Client: Which surface does my 67-residue minibinder cover? The target is the HigA family addiction module antidote protein from a Chloroflexota bacterium.

Target: MATKQQIETDALIPPGEHLREELEARGLTQKELARRMGRPPQVVSEICRGKREITADIALDLERALETPAYIWMNLESQYQLRLARQRRQLSATG

Starting binder: GLPSIKEKVFEFLRRIFRRMYETLARSKNPNIELLEMLKRFLQADDPEEAEAGYDYFMRHFYNPPPQ

Predicted starting complex, target first:
């Protein structure tokens, strides 16, 4: 059923894509970021892959590690989750 | 030296705007007003203008005006 009505994904940017670009721009590995955050490397890799949400605690760790405001990370996550939920509801409404 | 906190936030916001612009520009039905807004914010030369643009864009990206 998903193939009959295309879910518009152009507004869906997982926060992990922004995080990957930030790491690339700074020349930081995911392992080094995890060390700065005091978290296992798996947490960072899951965020970068879109498999883990950015919680408020993670956003604060990112702010400390990267000097990137926590509220921006929280806004990126909340916008992503809202748009994802809207897409799911649009798919369910057509099914 | 190290870039100031304001410079780091400015470059972070520029990367966010650039990614959003690229994603929206490749969409099937791009919102032209949002694309023009993002383009103007990408031309910003100072951190305060960029931060104001981010706040405005996020409000409209989350709740776009009716079209």
């Amino acid at each position: 059923m998903a193939t009959k009505q295309q879910i518009e994904t152009d507004a869906l940017i997982p926060p992990g894509e922004h995080l990957r670009e930030e790491l690339e721009a700074r020349g930081l590995t995911q392992k080094e970021l995890a060390r700065r955050m005091g978290r296992p490397p798996q947490v960072v890799s899951e965020i970068c892959r879109g498999k883990r949400e950015i919680t408020a605690d993670i956003a604060l760790d990112l702010e400390r590690a990267l000097e990137t405001p926590a509220y921006i990370w929280m806004n990126l996550e909340s916008q992503y989750q809202l748009r994802l939920a809207r897409q799911r509801r649009q798919l369910s409404a057509t099914g | 030296g190290l870039p100031s906190i304001k410079e780091k936030v400015f470059e972070f916001l520029r990367r966010i705007f650039r990614r959003m612009y690229e994603t929206l520009a490749r969409s099937k039905n791009p919102n032209i007003e949002l694309l023009e807004m993002l383009k103007r914010f990408l031309q910003a030369d100072d951190p305060e203008e960029a931060e104001a643009g981010y706040d405005y864009f996020m409000r409209h990206f989350y709740n776009p005006p009716p079209q």

Consultant: It covers a mostly helical patch, with hydrophobic Ile13, Ile72, Trp73 and Leu76 alongside acidic Glu17, Glu21, Glu22 and Glu67. Binder helices 1 and 3 supply most of the contacts. All structures and binding changes here are computed from modelled interfaces, not measured.

Client: Taking the starting binder as the parent sequence, is p.Ile16Lys expected to keep, gain or lose binding?

Consultant: Likely to lose a great deal. Binder Ile16 in helix 1 rests against target His18 and Leu76. Lysine forms salt bridges with target Glu21 and Glu22 but leaves Leu76, and the binder shifts, losing contacts with target Ile72. The new charge pairs apparently cannot replace hydrophobic packing.

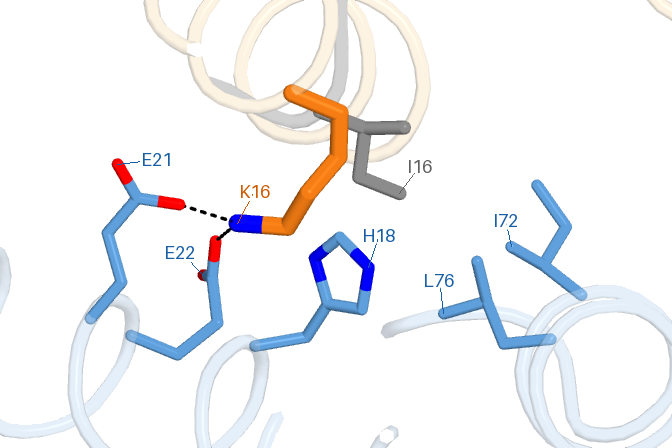
Binder p.Ile16Lys near target His18, Glu21, Glu22 and Leu76, with the old side chain gray, the new one orange and target residues blue. Here and below, any dashes link polar atoms that lie close in one sampled model; some don't hold up in repeat predictions, and the text doesn't count them.

Client: How would you categorise p.Phe61Asp?

Consultant: Affinity-neutral, as predicted, so the parent sequence stays. Binder Phe61, in a loop, only grazes target Gln79 and Arg83, and aspartate only grazes target Ile7. There seems little to lose here.

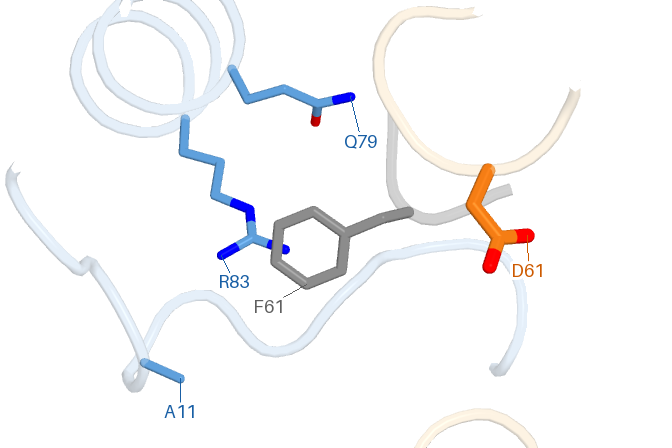
Binder p.Phe61Asp with target Ala11, Gln79 and Arg83.

Client: Is binding gained or reduced with p.Tyr54Phe plus p.Tyr62Asp?

Consultant: Gained, in the prediction, and this mutant becomes the parent sequence. In helix 3, binder residue 54 gives up a hydrogen bond to the backbone of target Ile72, but its ring now reaches Asn75 and Leu76 as well as Tyr71 and Ile72. Binder loop residue 62 trades contact with target Gln79 for salt bridges with Arg83 and Arg86. Either the broader packing or the charge pairing could be responsible.

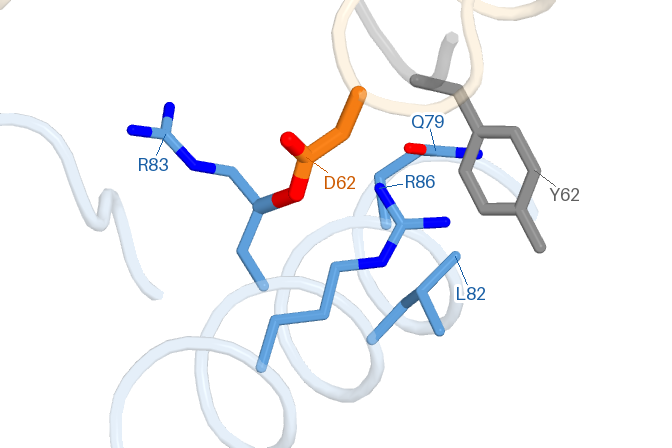
Binder p.Tyr62Asp with target Gln79, Arg83 and Arg86.

Client: Classify p.Ile16Thr with p.Phe54Ser: enhancing, neutral or detrimental?

Consultant: Predicted to be strongly detrimental. Binder Thr16 still touches target His18 and Leu76, but Ser54 loses the ring's broad contact and merely brushes target Ile72. Binder Asp62 also loses its salt bridge with target Arg86. The missing ring is a plausible cause, though both edits make a hydrophobic side chain smaller and more polar.

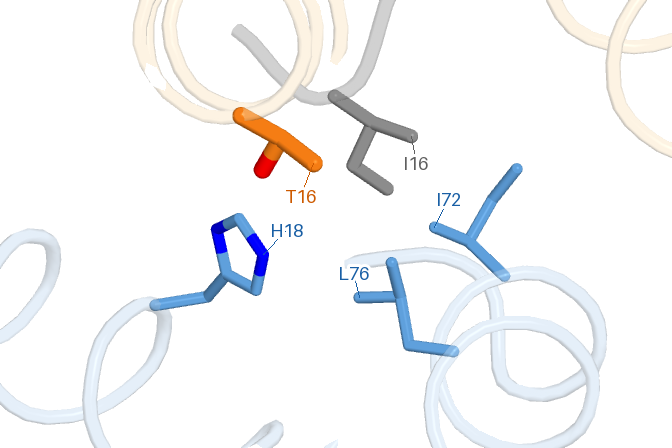
Binder p.Ile16Thr with target His18, Ile72 and Leu76.

Client: Should p.Leu13Trp keep, gain or lose binding?

Consultant: Likely to lose binding. Binder residue 13 in helix 1 meets target Ile72 either way, so the larger ring finds no new partner. Elsewhere, binder Glu51 gains a hydrogen bond to target Tyr71 while the salt bridge from Asp62 to target Arg86 goes. The bulk may disturb the fit.

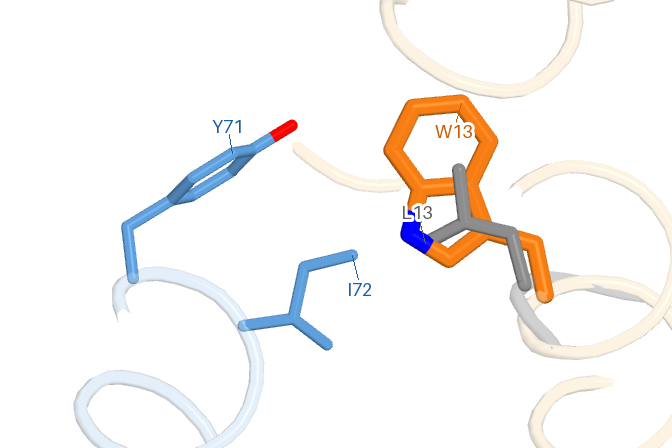
Binder p.Leu13Trp with target Tyr71 and Ile72.

Client: Which category fits p.Val9Phe with p.Lys28Tyr?

Consultant: Affinity-reducing, as modelled. Binder Val9 in helix 1 touches target Pro69, and phenylalanine extends to Ile72 too. However, binder Leu13 loses target Ile72 and binder Phe54 loses target Tyr71, suggesting crowding. Binder loop residue 28 has no lasting contact in either form, but its edit may still contribute.

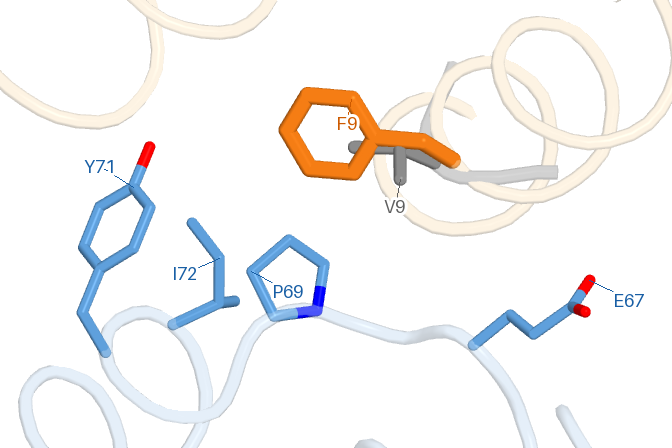
Binder p.Val9Phe with target Pro69, Tyr71 and Ile72.

Client: Does p.Ser27Glu bring a gain or a reduction?

Consultant: Neither; predicted binding is about unchanged, and the edit is not kept. Binder loop residue Ser27 skims target Ile7, whereas glutamate hydrogen-bonds to the backbone of target Ala11. Binder Arg19 loses contact with target Ile13, which may offset that.

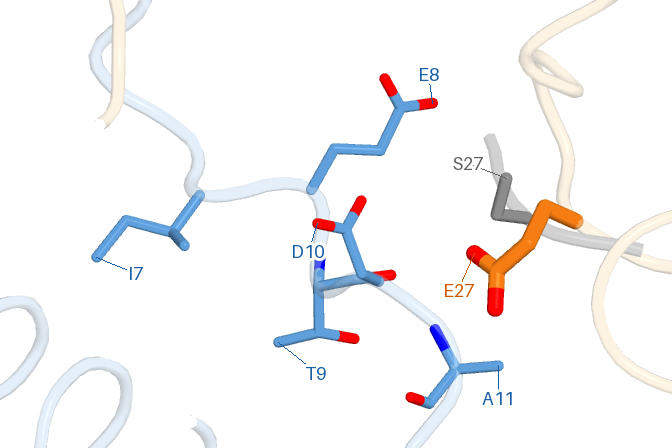
Binder p.Ser27Glu with target Ile7, Asp10 and Ala11.

Client: How do you classify p.Thr23Ser with p.Glu51Lys?

Consultant: Enhancing, by the prediction, so both edits join the parent sequence. In helix 1, binder Thr23 lies against target Ala11 and Ile13; the smaller serine instead hydrogen-bonds to the backbone of Asp10. Binder Met20 moves from target Ile13 to Ala11, and binder Phe61 picks up target Leu12. Binder residue 51 in helix 3 hardly meets target Tyr71 with either charge. A closer fit to this stretch of the target could explain the gain, but neither edit is isolated.

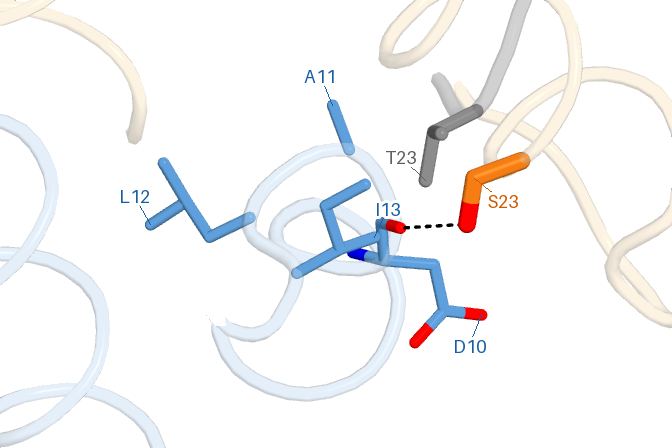
Binder p.Thr23Ser with target Asp10, Ala11, Leu12 and Ile13.

Client: What is expected of p.Ser27Glu together with p.Glu36Ala?

Consultant: Likely to lose binding heavily. Binder Ser27 now sits against target Asp10. Glutamate hydrogen-bonds to the backbone of Asp10 and Ala11, but brings its negative charge close to Asp10. The binder shifts, losing the contacts of Met20 with target Ala11 and Phe61 with target Leu12. Binder residue 36 in helix 2 makes no stable target contact, though alanine there could affect the fold.

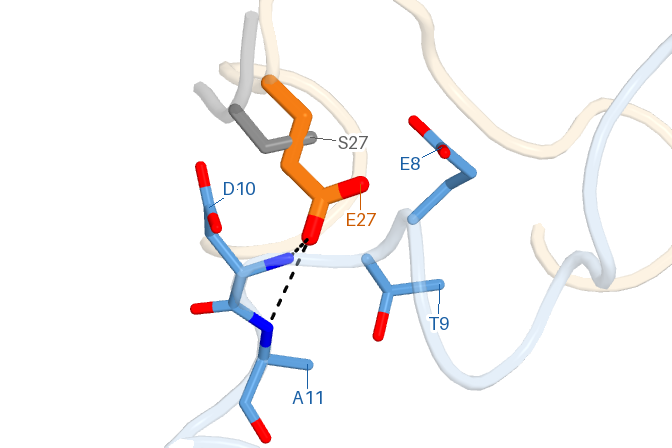
Binder p.Ser27Glu with target Thr9, Asp10 and Ala11.

Client: Categorise p.Phe54His with p.Phe61Tyr.

Consultant: Predicted to be affinity-reducing. Binder His54 keeps target Ile72 and Asn75 but lets go of Tyr71 and Leu76. Binder residue 61 swaps target Thr9 and Leu12 for Ala11 and Arg83. Both rings become more polar and leave a leucine, so either could account for the loss.

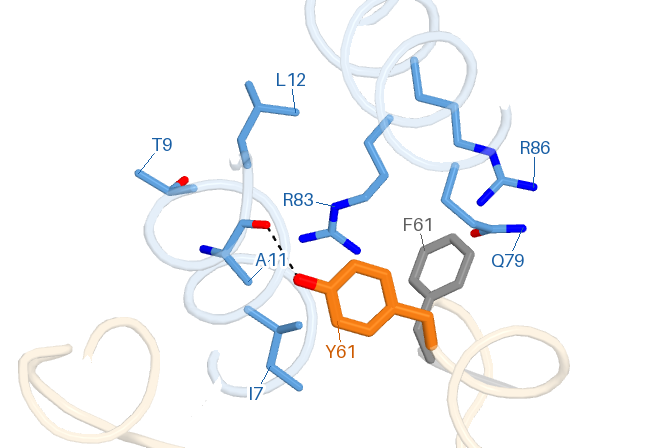
Binder p.Phe61Tyr with target Thr9, Ala11, Leu12 and Arg83.

Client: Is binding gained or reduced with p.Leu13Pro plus p.Asn31Asp?

Consultant: Greatly reduced, in the prediction. Binder Pro13 no longer reaches target Ile72, and binder loop residue 31 loses its hydrogen bond to target Glu8. The binder shifts, separating its Lys8 from target Glu67 and its Val9 from target Pro69. Proline may distort helix 1, and aspartate may be repelled by Glu8.

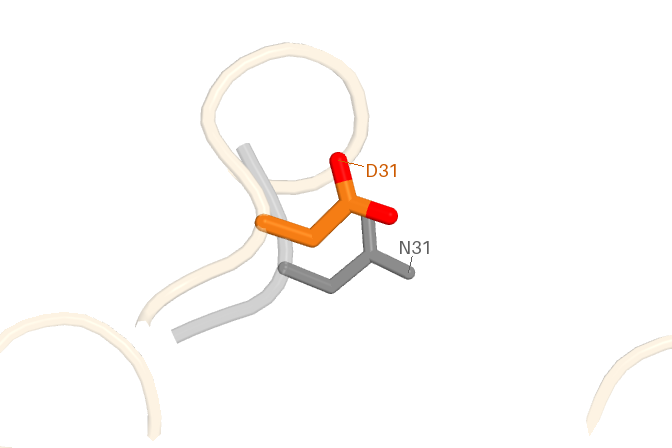
Binder p.Asn31Asp, with the old binder laid onto the new pose and no target residue close enough to draw.

Client: How would you classify p.Ser27Glu alone on the present parent sequence?

Consultant: Detrimental, as computed. Binder residue 27 goes from resting on target Asp10 to bonding with its backbone and touching Thr9, while binder Met20 slips from target Ala11 back to Ile13. The same edit was neutral earlier, so its cost seems to depend on its surroundings, perhaps by disturbing the arrangement around binder Ser23.

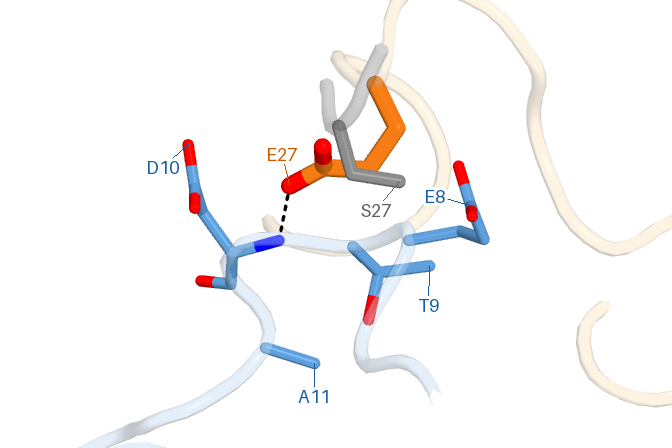
Binder p.Ser27Glu with target Glu8, Thr9, Asp10 and Ala11.

Client: Is p.Pro47Ala likely to keep, gain or lose binding?

Consultant: Likely to gain binding, and the parent sequence takes this edit. Binder residue 47 in helix 3 has no persistent target contact before or after, although binder Met58 gains target Leu12. Direct contacts do not explain the result; alanine may subtly change how the helix sits.

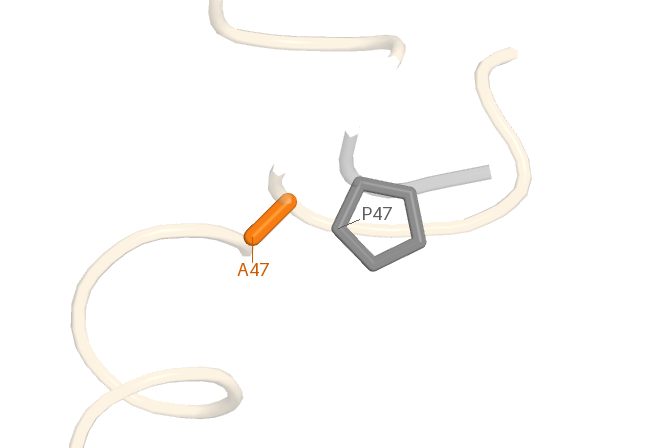
Binder p.Pro47Ala, with no target residue close enough to draw.

Client: Where does p.Phe12Leu with p.Ser27Glu fall?

Consultant: Among the predicted affinity-reducing mutants. Binder Leu12 in helix 1 touches target Glu22, Thr68, Ile72 and Trp73 just as phenylalanine does, though perhaps less snugly. Binder Glu27 adds a hydrogen bond to the backbone of target Ala11, but the pose moves and binder Ser23 loses its bond to target Asp10. Since p.Ser27Glu alone was unfavorable on the previous parent sequence, leucine cannot simply be blamed.

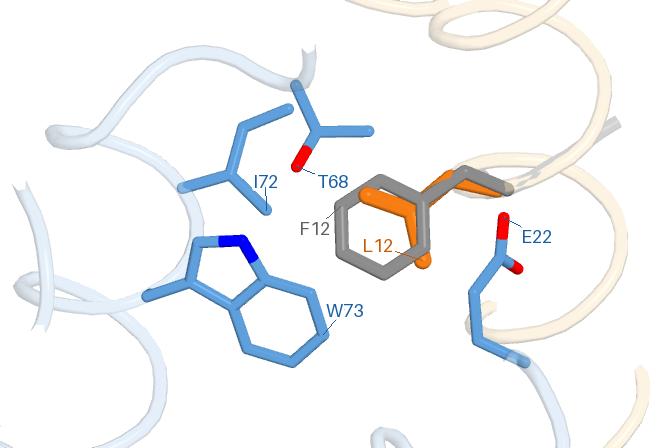
Binder p.Phe12Leu with target Glu22, Thr68, Ile72 and Trp73.

Client: Do p.Arg15Tyr and p.Asp55Val together raise or reduce binding?

Consultant: They are predicted to reduce it sharply. Binder Arg15 in helix 1 forms a salt bridge with target Glu22 and touches Ala25; tyrosine only leans against Glu21. In helix 3, binder Asp55 hydrogen-bonds to target Tyr71, which valine's side chain cannot do. Either lost polar interaction could matter.

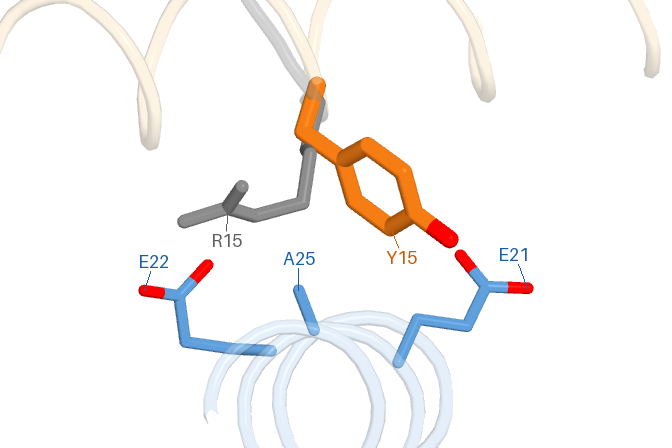
Binder p.Arg15Tyr with target Glu21, Glu22 and Ala25.

Client: Classify the effect of p.Lys8Tyr.

Consultant: Detrimental, in the prediction. Binder Lys8 in helix 1 forms a salt bridge with target Glu67, despite lying near positive Arg26. Tyrosine touches both but carries no charge, so the salt bridge appears worth more than relief from that repulsion.

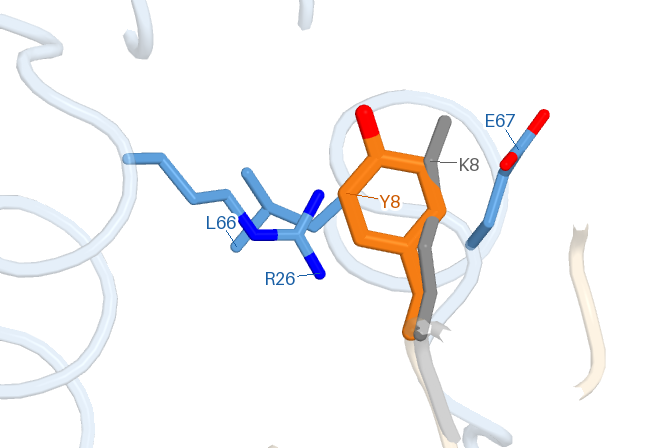
Binder p.Lys8Tyr with target Arg26 and Glu67.

Client: Which design is best overall?

Consultant: The one carrying p.Thr23Ser, p.Pro47Ala, p.Glu51Lys, p.Tyr54Phe and p.Tyr62Asp. Its predicted binding is far better than the starting binder's, and its interface is modelled with confidence.

Final binder: GLPSIKEKVFEFLRRIFRRMYESLARSKNPNIELLEMLKRFLQADDAEEAKAGFDYFMRHFDNPPPQ

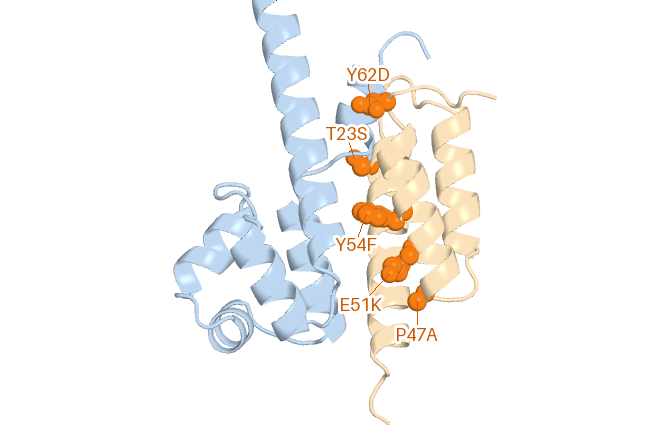
The final complex, with the target pale blue, the binder pale orange and side chains that differ from the start as orange spheres.

Client: What does this target want from a binder?

Consultant: The predictions favor a hydrophobic centre over target Pro69, Ile72, Trp73 and Leu76, built from binder Val9, Phe12, Leu13, Ile16 and Phe54. Around it, they favor positive binder side chains facing the target's glutamates: Lys8 at Glu67, Arg15 at Glu22 and Arg19 at Glu17. Binder Asp55 adds a hydrogen bond to target Tyr71.

Near target Asp10, they favor small serines at binder positions 23 and 27, with binder Met20, Met58 and Phe61 covering target Ala11 and Leu12. Binder Ala47 helps, apparently indirectly. Binder Lys51 and Asp62 are less certain, since each arrived with another edit and neither makes a clear contact in the final model.

The predictions disfavor lysine at binder position 16, tryptophan at 13, tyrosine at 8 and, with Ser23 present, glutamate at 27. Paired edits also suggest avoiding extra bulk at 9, proline at 13, small or polar replacements at 54, and removal of the polar partners at 15 and 55.